# Editing a nanobody against a PIN domain-containing protein

Target, a PIN domain-containing protein: MASKPPVAVYDACVLYPFHLRNVLIQCAFDGLVEARWTDDIHDEWIRNLAANTQALPIERLIATRNRMKAVLPDADVSDYHRLIRNLRLPDLDDRHVLAAAIAGKASLIVTWNLRDFPGKRPCFLRCNQPVSG

Starting nanobody (VHH): QVKLEESGGGSVQAGGSLRLSCAASGHTYSTDVFGWFRQVPGKEREGVARINDDFGLTWYADSVRDRFTISQDNAKNTVYLQMNSLKLEDTAIYYCTLSKGAMRSRTGRGAVWGQGTQVTVSS

Predicted starting complex, target first:
């Protein structure tokens, strides 16, 4: 019997690159992972991409987000902001992602912590952060 | 309400081909996921293939990979399943589905279902 796919929050940094974002959407479509994200996560990658790419209008990024949400409607996590105040993490910018993982009952956070990776090409990063309340 | 009508089923010898069609009546959205399931009597339904053309996403069960192709025409209200190199174990009732999102398309839960079309493969 096939096991249930893991539930994973996709952090903004892995949704920012076009190619990686598409791979992650395909993984969720295939049923290899149950994706989770929030409006805060989407706003972060959209804001950063719009700021860093003058030729890319924000309207197209918002349309892309809306299509992502519609094809994966079960990925949206809400009602996590109250959890942020109770979280104690070294990096305050990570609190909303952990809160989303708790609220979305995710066991994994997919993130590219900006750490330098060995080698000359991007690696598919899987971060096994503990999810605890 | 969306209604789905399958056609193209029938009998074929092993090694042959069939093309199933599924016409949707009513309004569909570009983010909907079309799929095909099949069921052998006495066994559980299984997913065969699914597509979201807007995102360019397709999925195939391992048992049909490289033999079946799911596609959607330009009208976007019809989906096809091209079945090549058919085997005896492909004999089943084939159902078209339309789902709101990828997870429901994987399980068929909450989907709109067609009435089914029989495919029979003989030696």
């Amino acid at each position: 019997m096939a096991s249930k796919p893991p539930v994973a929050v996709y952090d903004a940094c892995v949704l920012y690159p076009f190619h990686l974002r598409n791979v992650l959407i395909q993984c969720a479509f295939d049923g290899l992972v149950e994706a989770r994200w929030t409006d805060d996560i989407h706003d972060e990658w959209i804001r950063n991409l719009a700021a860093n790419t003058q030729a890319l209008p924000i309207e197209r990024l918002i349309a892309t987000r809306n299509r992502m949400k519609a094809v994966l409607p079960d990925a949206d996590v809400s009602d996590y902001h109250r959890l942020i105040r109770n979280l104690r993490l070294p990096d305050l910018d990570d609190r909303h992602v952990l809160a989303a993982a708790i609220a979305g009952k995710a066991s994994l956070i997919v993130t590219w912590n900006l750490r330098d990776f060995p080698g000359k090409r991007p690696c598919f990063l899987r971060c096994n952060q503990p999810v605890s309340g | 309400q969306v209604k789905l009508e399958e056609s193209g089923g029938g009998s074929v010898q092993a090694g042959g081909s069939l093309r199933l069609s599924c016409a949707a009546s009513g309004h569909t959205y570009s983010t909907d996921v079309f799929g095909w399931f099949r069921q052998v009597p006495g066994k559980e339904r299984e997913g065969v293939a699914r597509i979201n053309d807007d995102f360019g996403l397709t999925w195939y069960a391992d048992s049909v990979r490289d033999r079946f192709t799911i596609s959607q025409d330009n009208a976007k209200n019809t989906v096809y399943l091209q079945m090549n190199s058919l085997k005896l174990e492909d004999t089943a009732i084939y159902y078209c589905t339309l789902s709101k999102g990828a997870m429901r398309s994987r399980t068929g839960r909450g989907a709109v279902w067609g009435q089914g079309t029989q495919v029979t493969v003989s030696s």

The site was largely helical, spanning target residues Ile25 to Arg36 and Arg67 to Asp74. The nanobody's three binding loops (CDR1 to CDR3) met hydrophobic Phe29 and Val71, with charged Asp30, Glu34, Arg67 and Asp74 nearby. Numbering is sequential along each chain, not by an antibody scheme.

All structures, and all gains or losses in binding, were computed rather than measured. Each step edited the baseline, the best design up to that point.

## Step 1: A102L

With A102L in CDR3, computed binding went down sharply. Binder Ala102 had rested against target Phe29 and formed a backbone-to-backbone hydrogen bond with Val71. The variant could not be placed reliably; so close an approach may leave little room for leucine.

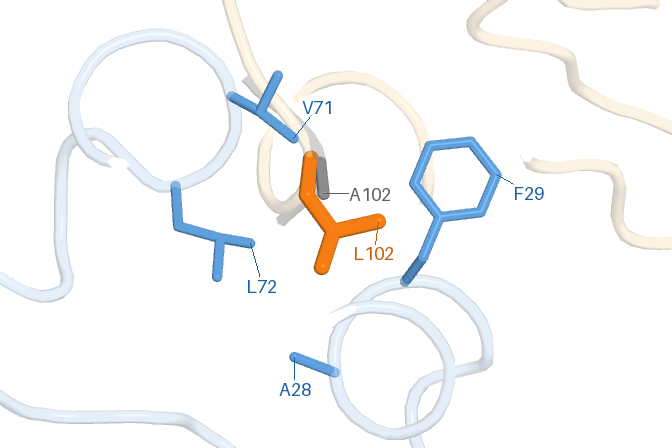
A102L near target Phe29 and Val71, with the old side chain gray, the new one orange and target residues blue. Only one of the repeated predictions is pictured each time, with dashes for its possible hydrogen bonds; the text counts only contacts that most of the models share.

## Step 2: F55W and G101A

The pair F55W and G101A ranked far lower. Binder Phe55, in CDR2, had lain against target Arg67, Met68 and Val71, while Gly101, in CDR3, grazed Ala70, Val71 and Pro73. Both edits added bulk, but the variant's placement was uncertain and neither could be singled out.

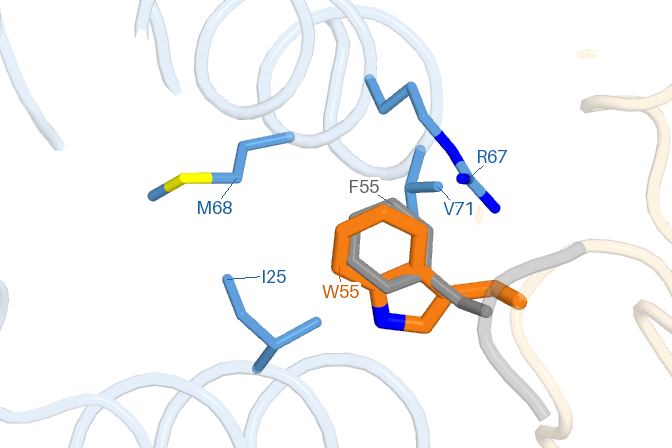
F55W beside target Ile25, Arg67, Met68 and Val71.

## Step 3: R50D and L57P

Together, R50D and L57P in CDR2 were predicted to bind much worse. Binder Arg50 had touched target Phe29 and hydrogen-bonded to the backbone of Phe29 and Asp30; Leu57 had covered Ile25, Gln26 and Phe29. No dependable complex emerged. Aspartate cannot donate those bonds and proline constrains the backbone, so either could have been responsible.

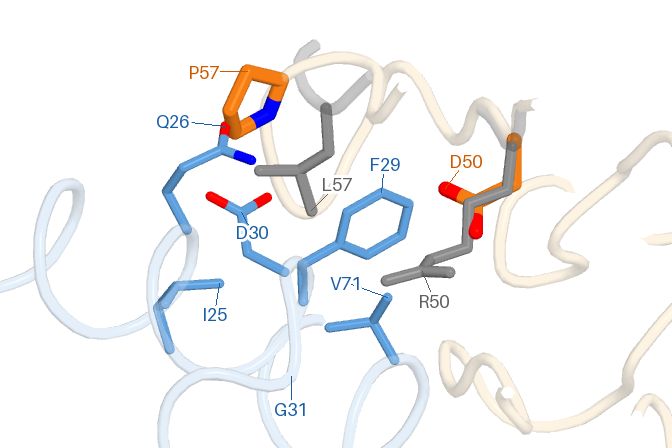
R50D and L57P, overlaid on the earlier pose, near target Ile25, Gln26, Phe29 and Asp30.

## Step 4: K100M

K100M in CDR3 greatly reduced predicted binding. Binder Lys100 had only brushed target Pro73, yet replacing it with uncharged methionine left the binding arrangement uncertain. The contacts did not explain this loss.

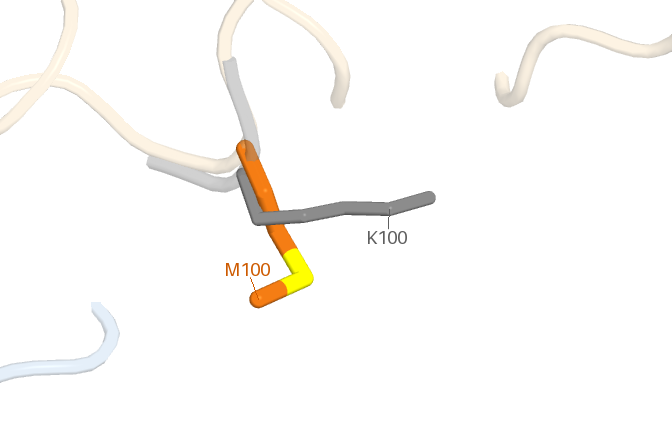
K100M, with no target residue close enough to be drawn.

## Step 5: G101L

G101L was far inferior by the score. Binder Gly101 had skimmed target Ala70, Val71 and Pro73, and the leucine variant had no trustworthy placement. A bulky hydrophobic group may have suited this edge of the interface poorly.

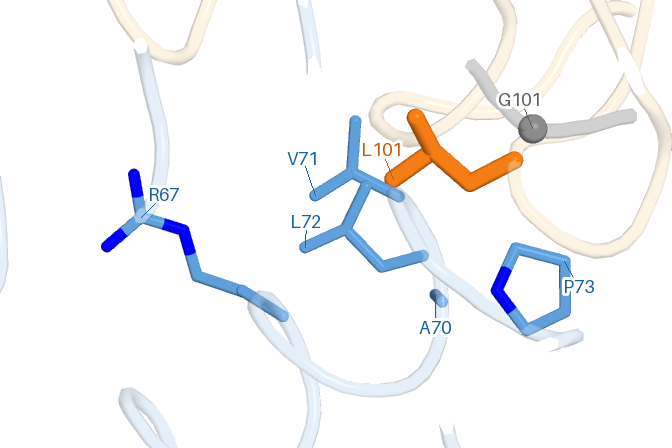
G101L, overlaid on the earlier pose, near target Ala70, Val71 and Pro73.

## Step 6: F55W and G56I

Combining F55W with G56I in CDR2 lowered computed binding. Binder Phe55 had met target Arg67, Met68 and Val71, and Gly56 had lightly touched Gln26; the new contacts were uncertain. Tryptophan had now appeared in two lower-ranking pairs, which suggested crowding without isolating it as the cause.

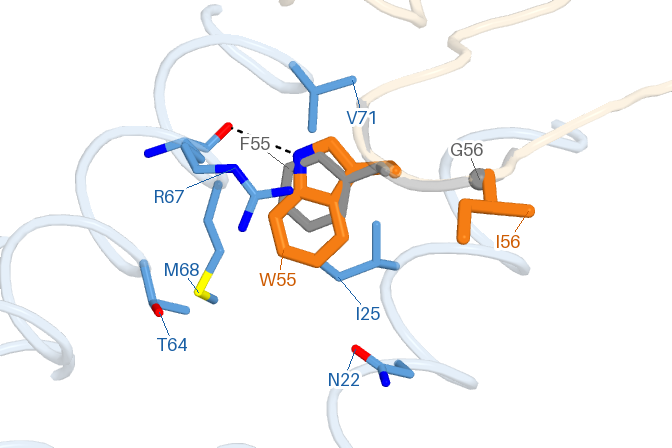
F55W and G56I near target Ile25, Arg67, Met68 and Val71.

## Step 7: D54W

D54W in CDR2 ranked lower. Binder Asp54 had held target Arg67 through a salt bridge and a backbone hydrogen bond. The variant could not be positioned with confidence, plausibly because tryptophan offered no negative charge to pair with the arginine.

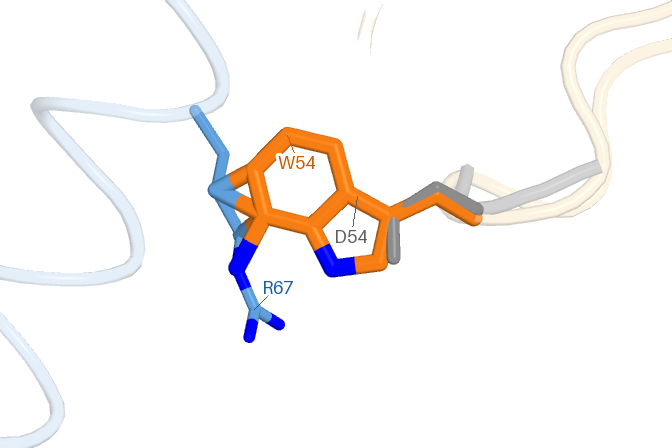
D54W beside target Arg67.

## Step 8: M103R

M103R in CDR3 greatly improved predicted binding and became the baseline. Like the methionine, binder Arg103 lay against target Asp74, but it brought positive charge near that residue and Glu34, a likely reason for the gain. Elsewhere, binder Arg106 gained a hydrogen bond to the backbone of target Ala28, while binder Arg50 lost its bond to Asp30.

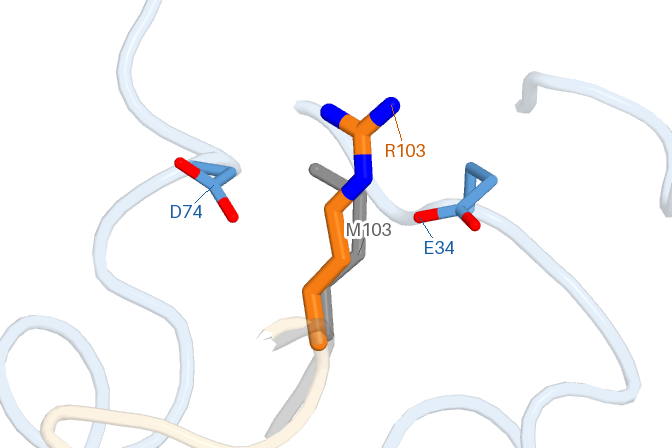
M103R near target Glu34 and Asp74.

## Step 9: R103Y

Computed binding fell steeply with R103Y. The binder's tyrosine leaned on target Glu34 instead of Asp74, and binder Arg106 lost its bond to target Ala28. With neutral methionine and tyrosine both ranking far below arginine, this acidic patch appeared to favor positive charge.

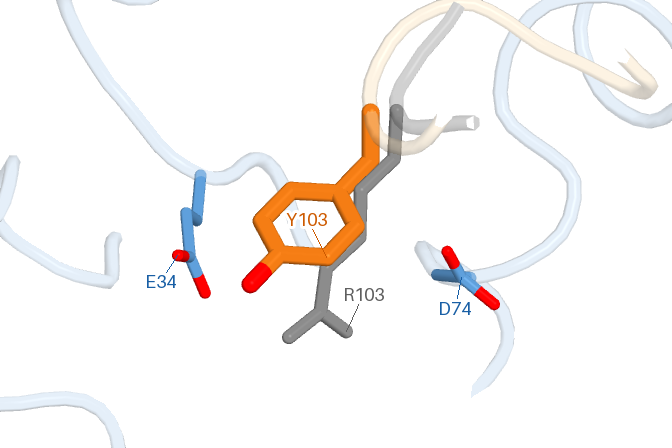
R103Y near target Glu34 and Asp74.

## Step 10: F55L

F55L was predicted to bind better and joined M103R in the baseline. Binder Leu55 kept the phenylalanine's contacts with target Arg67 and Val71 but no longer reached Met68. A smaller hydrophobic side chain perhaps sat more comfortably against this helix, despite touching fewer residues.

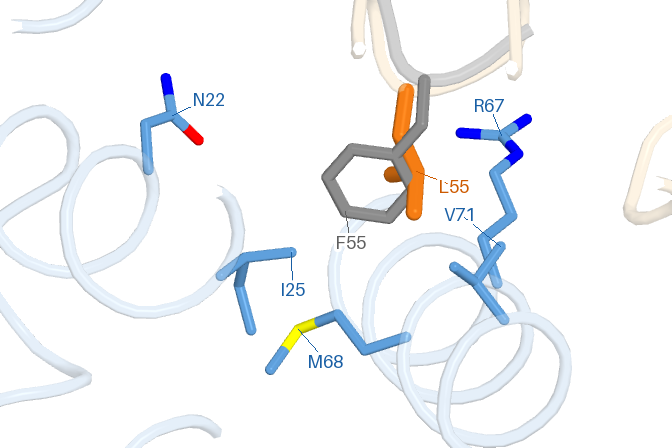
F55L beside target Arg67, Met68 and Val71.

## Step 11: V33L

V33L in CDR1 was inferior by the score. Binder residue 33 touched target Phe29 both before and after, so the contacts did not explain the drop. Shape may have mattered, since valine branches at its beta carbon, next to the backbone, and leucine branches farther out.

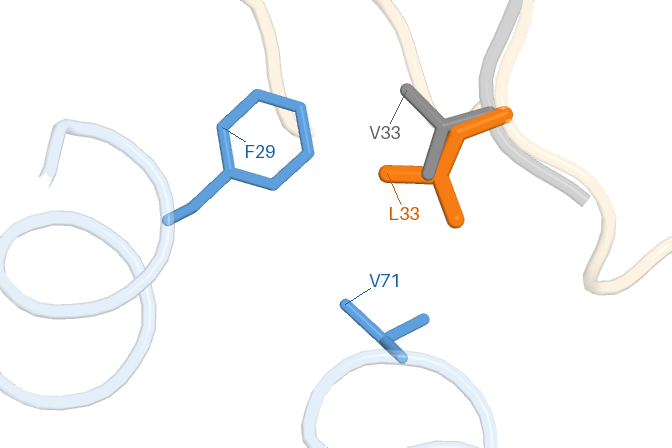
V33L near target Phe29 and Val71.

## Step 12: G101L

On the updated baseline, G101L again ranked far lower. The binder glycine's faint contacts with target Ala70, Val71 and Pro73 gave way to an uncertain complex. The edits at 55 and 103 had not made leucine acceptable here.

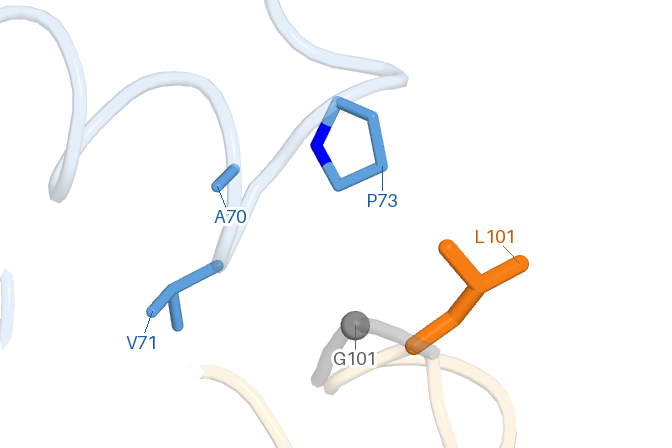
G101L near target Ala70, Val71 and Pro73.

## Step 13: V33I and T58I

Computed binding went up with V33I and T58I, and both were carried forward. Binder Ile33 still touched target Phe29, and Ile58, in CDR2, kept the backbone hydrogen bond to target Gln26. Isoleucine preserves the beta branching of valine and threonine while adding hydrophobic surface. That may have helped, but neither edit could be credited alone.

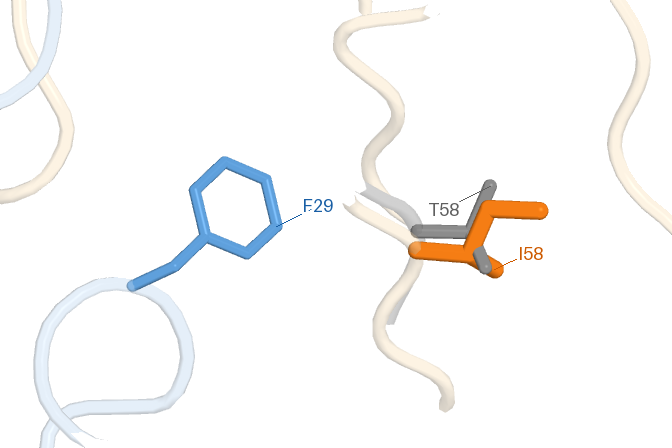
T58I with target Phe29.

## Step 14: L57I

L57I reduced predicted binding considerably. Binder Ile57 still met target Gln26 and Phe29 but lost leucine's contact with Ile25. The two side chains are isomers, so the likely issue was shape, with leucine reaching farther across the hydrophobic patch.

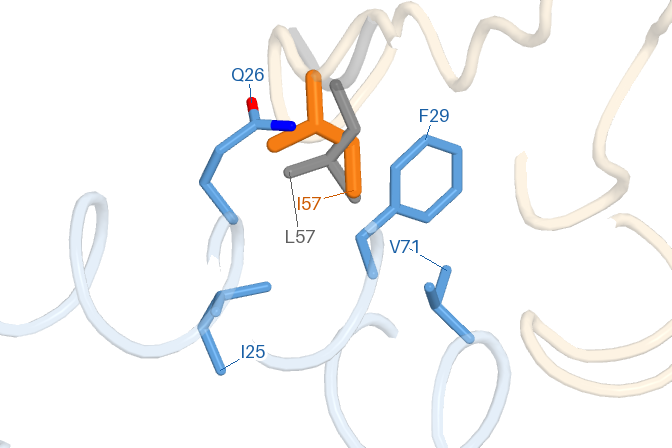
L57I near target Ile25, Gln26 and Phe29.

## Step 15: I33D and R50S

I33D with R50S was predicted to bind far worse. Binder Ile33 and Arg50 had both pressed against target Phe29, with Arg50 also bonding to its backbone. The variant's position was unresolved. A charge beside the aromatic ring, the loss of arginine's reach, or both could have accounted for the fall.

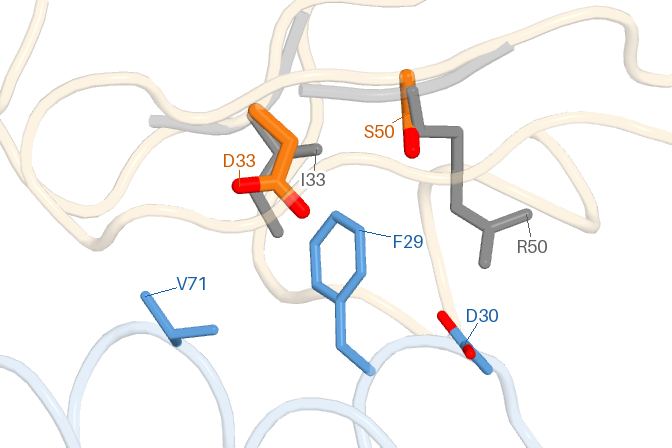
I33D and R50S, overlaid on the earlier pose, near target Phe29, Asp30 and Val71.

## Step 16: G101D

G101D left predicted binding essentially unchanged, and the baseline kept glycine. Binder Asp101 settled against target Pro73, which glycine had only grazed, while binder Arg103 lost a salt bridge it had by then formed with target Glu34. These effects may have cancelled. Since aspartate was tolerated, size alone was unlikely to explain leucine's results here.

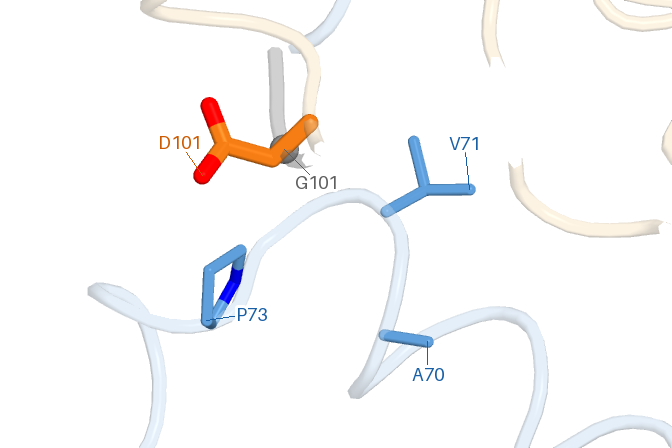
G101D near target Ala70, Val71 and Pro73.

## The final design

The best design carried V33I, F55L, T58I and M103R. It ranked far above the start, with a confidently predicted interface.

Final nanobody: QVKLEESGGGSVQAGGSLRLSCAASGHTYSTDIFGWFRQVPGKEREGVARINDDLGLIWYADSVRDRFTISQDNAKNTVYLQMNSLKLEDTAIYYCTLSKGARRSRTGRGAVWGQGTQVTVSS

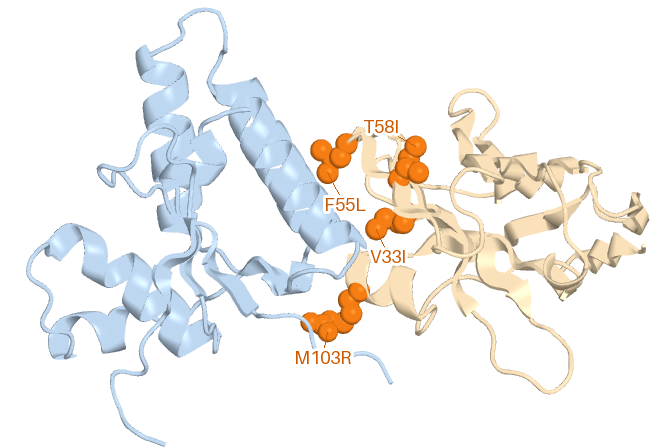
The whole final complex, target pale blue and nanobody pale orange, with side chains that differ from the start as orange spheres.

## What this target wants from a binder

The predictions favored close coverage of target Phe29 by binder Ile33, Arg50, Leu57, Trp59 and Ala102. Shape mattered: leucine at 57, a small residue at 102 and, tentatively, a beta-branched hydrophobe at 33. Against target Arg67 and Val71, leucine at binder position 55 was preferred to phenylalanine.

Around this core, they favored complementary charges. Binder Asp54 paired with target Arg67, and binder Arg103 finally bridged target Glu34 and Asp74, despite the like charge of nearby Arg36. Hydrogen bonds involving backbone atoms tied binder Arg50 to target Phe29, Ile58 to Gln26, Ala102 to Val71, and Arg106 to Ala28 and Phe29.

The predictions argued against leucine at binder positions 33, 101 and 102, isoleucine at 57, and neutral replacements at 54, 100 and 103. Tryptophan at 55 and replacements for Arg50 also looked unfavorable, though they were tested only alongside other edits.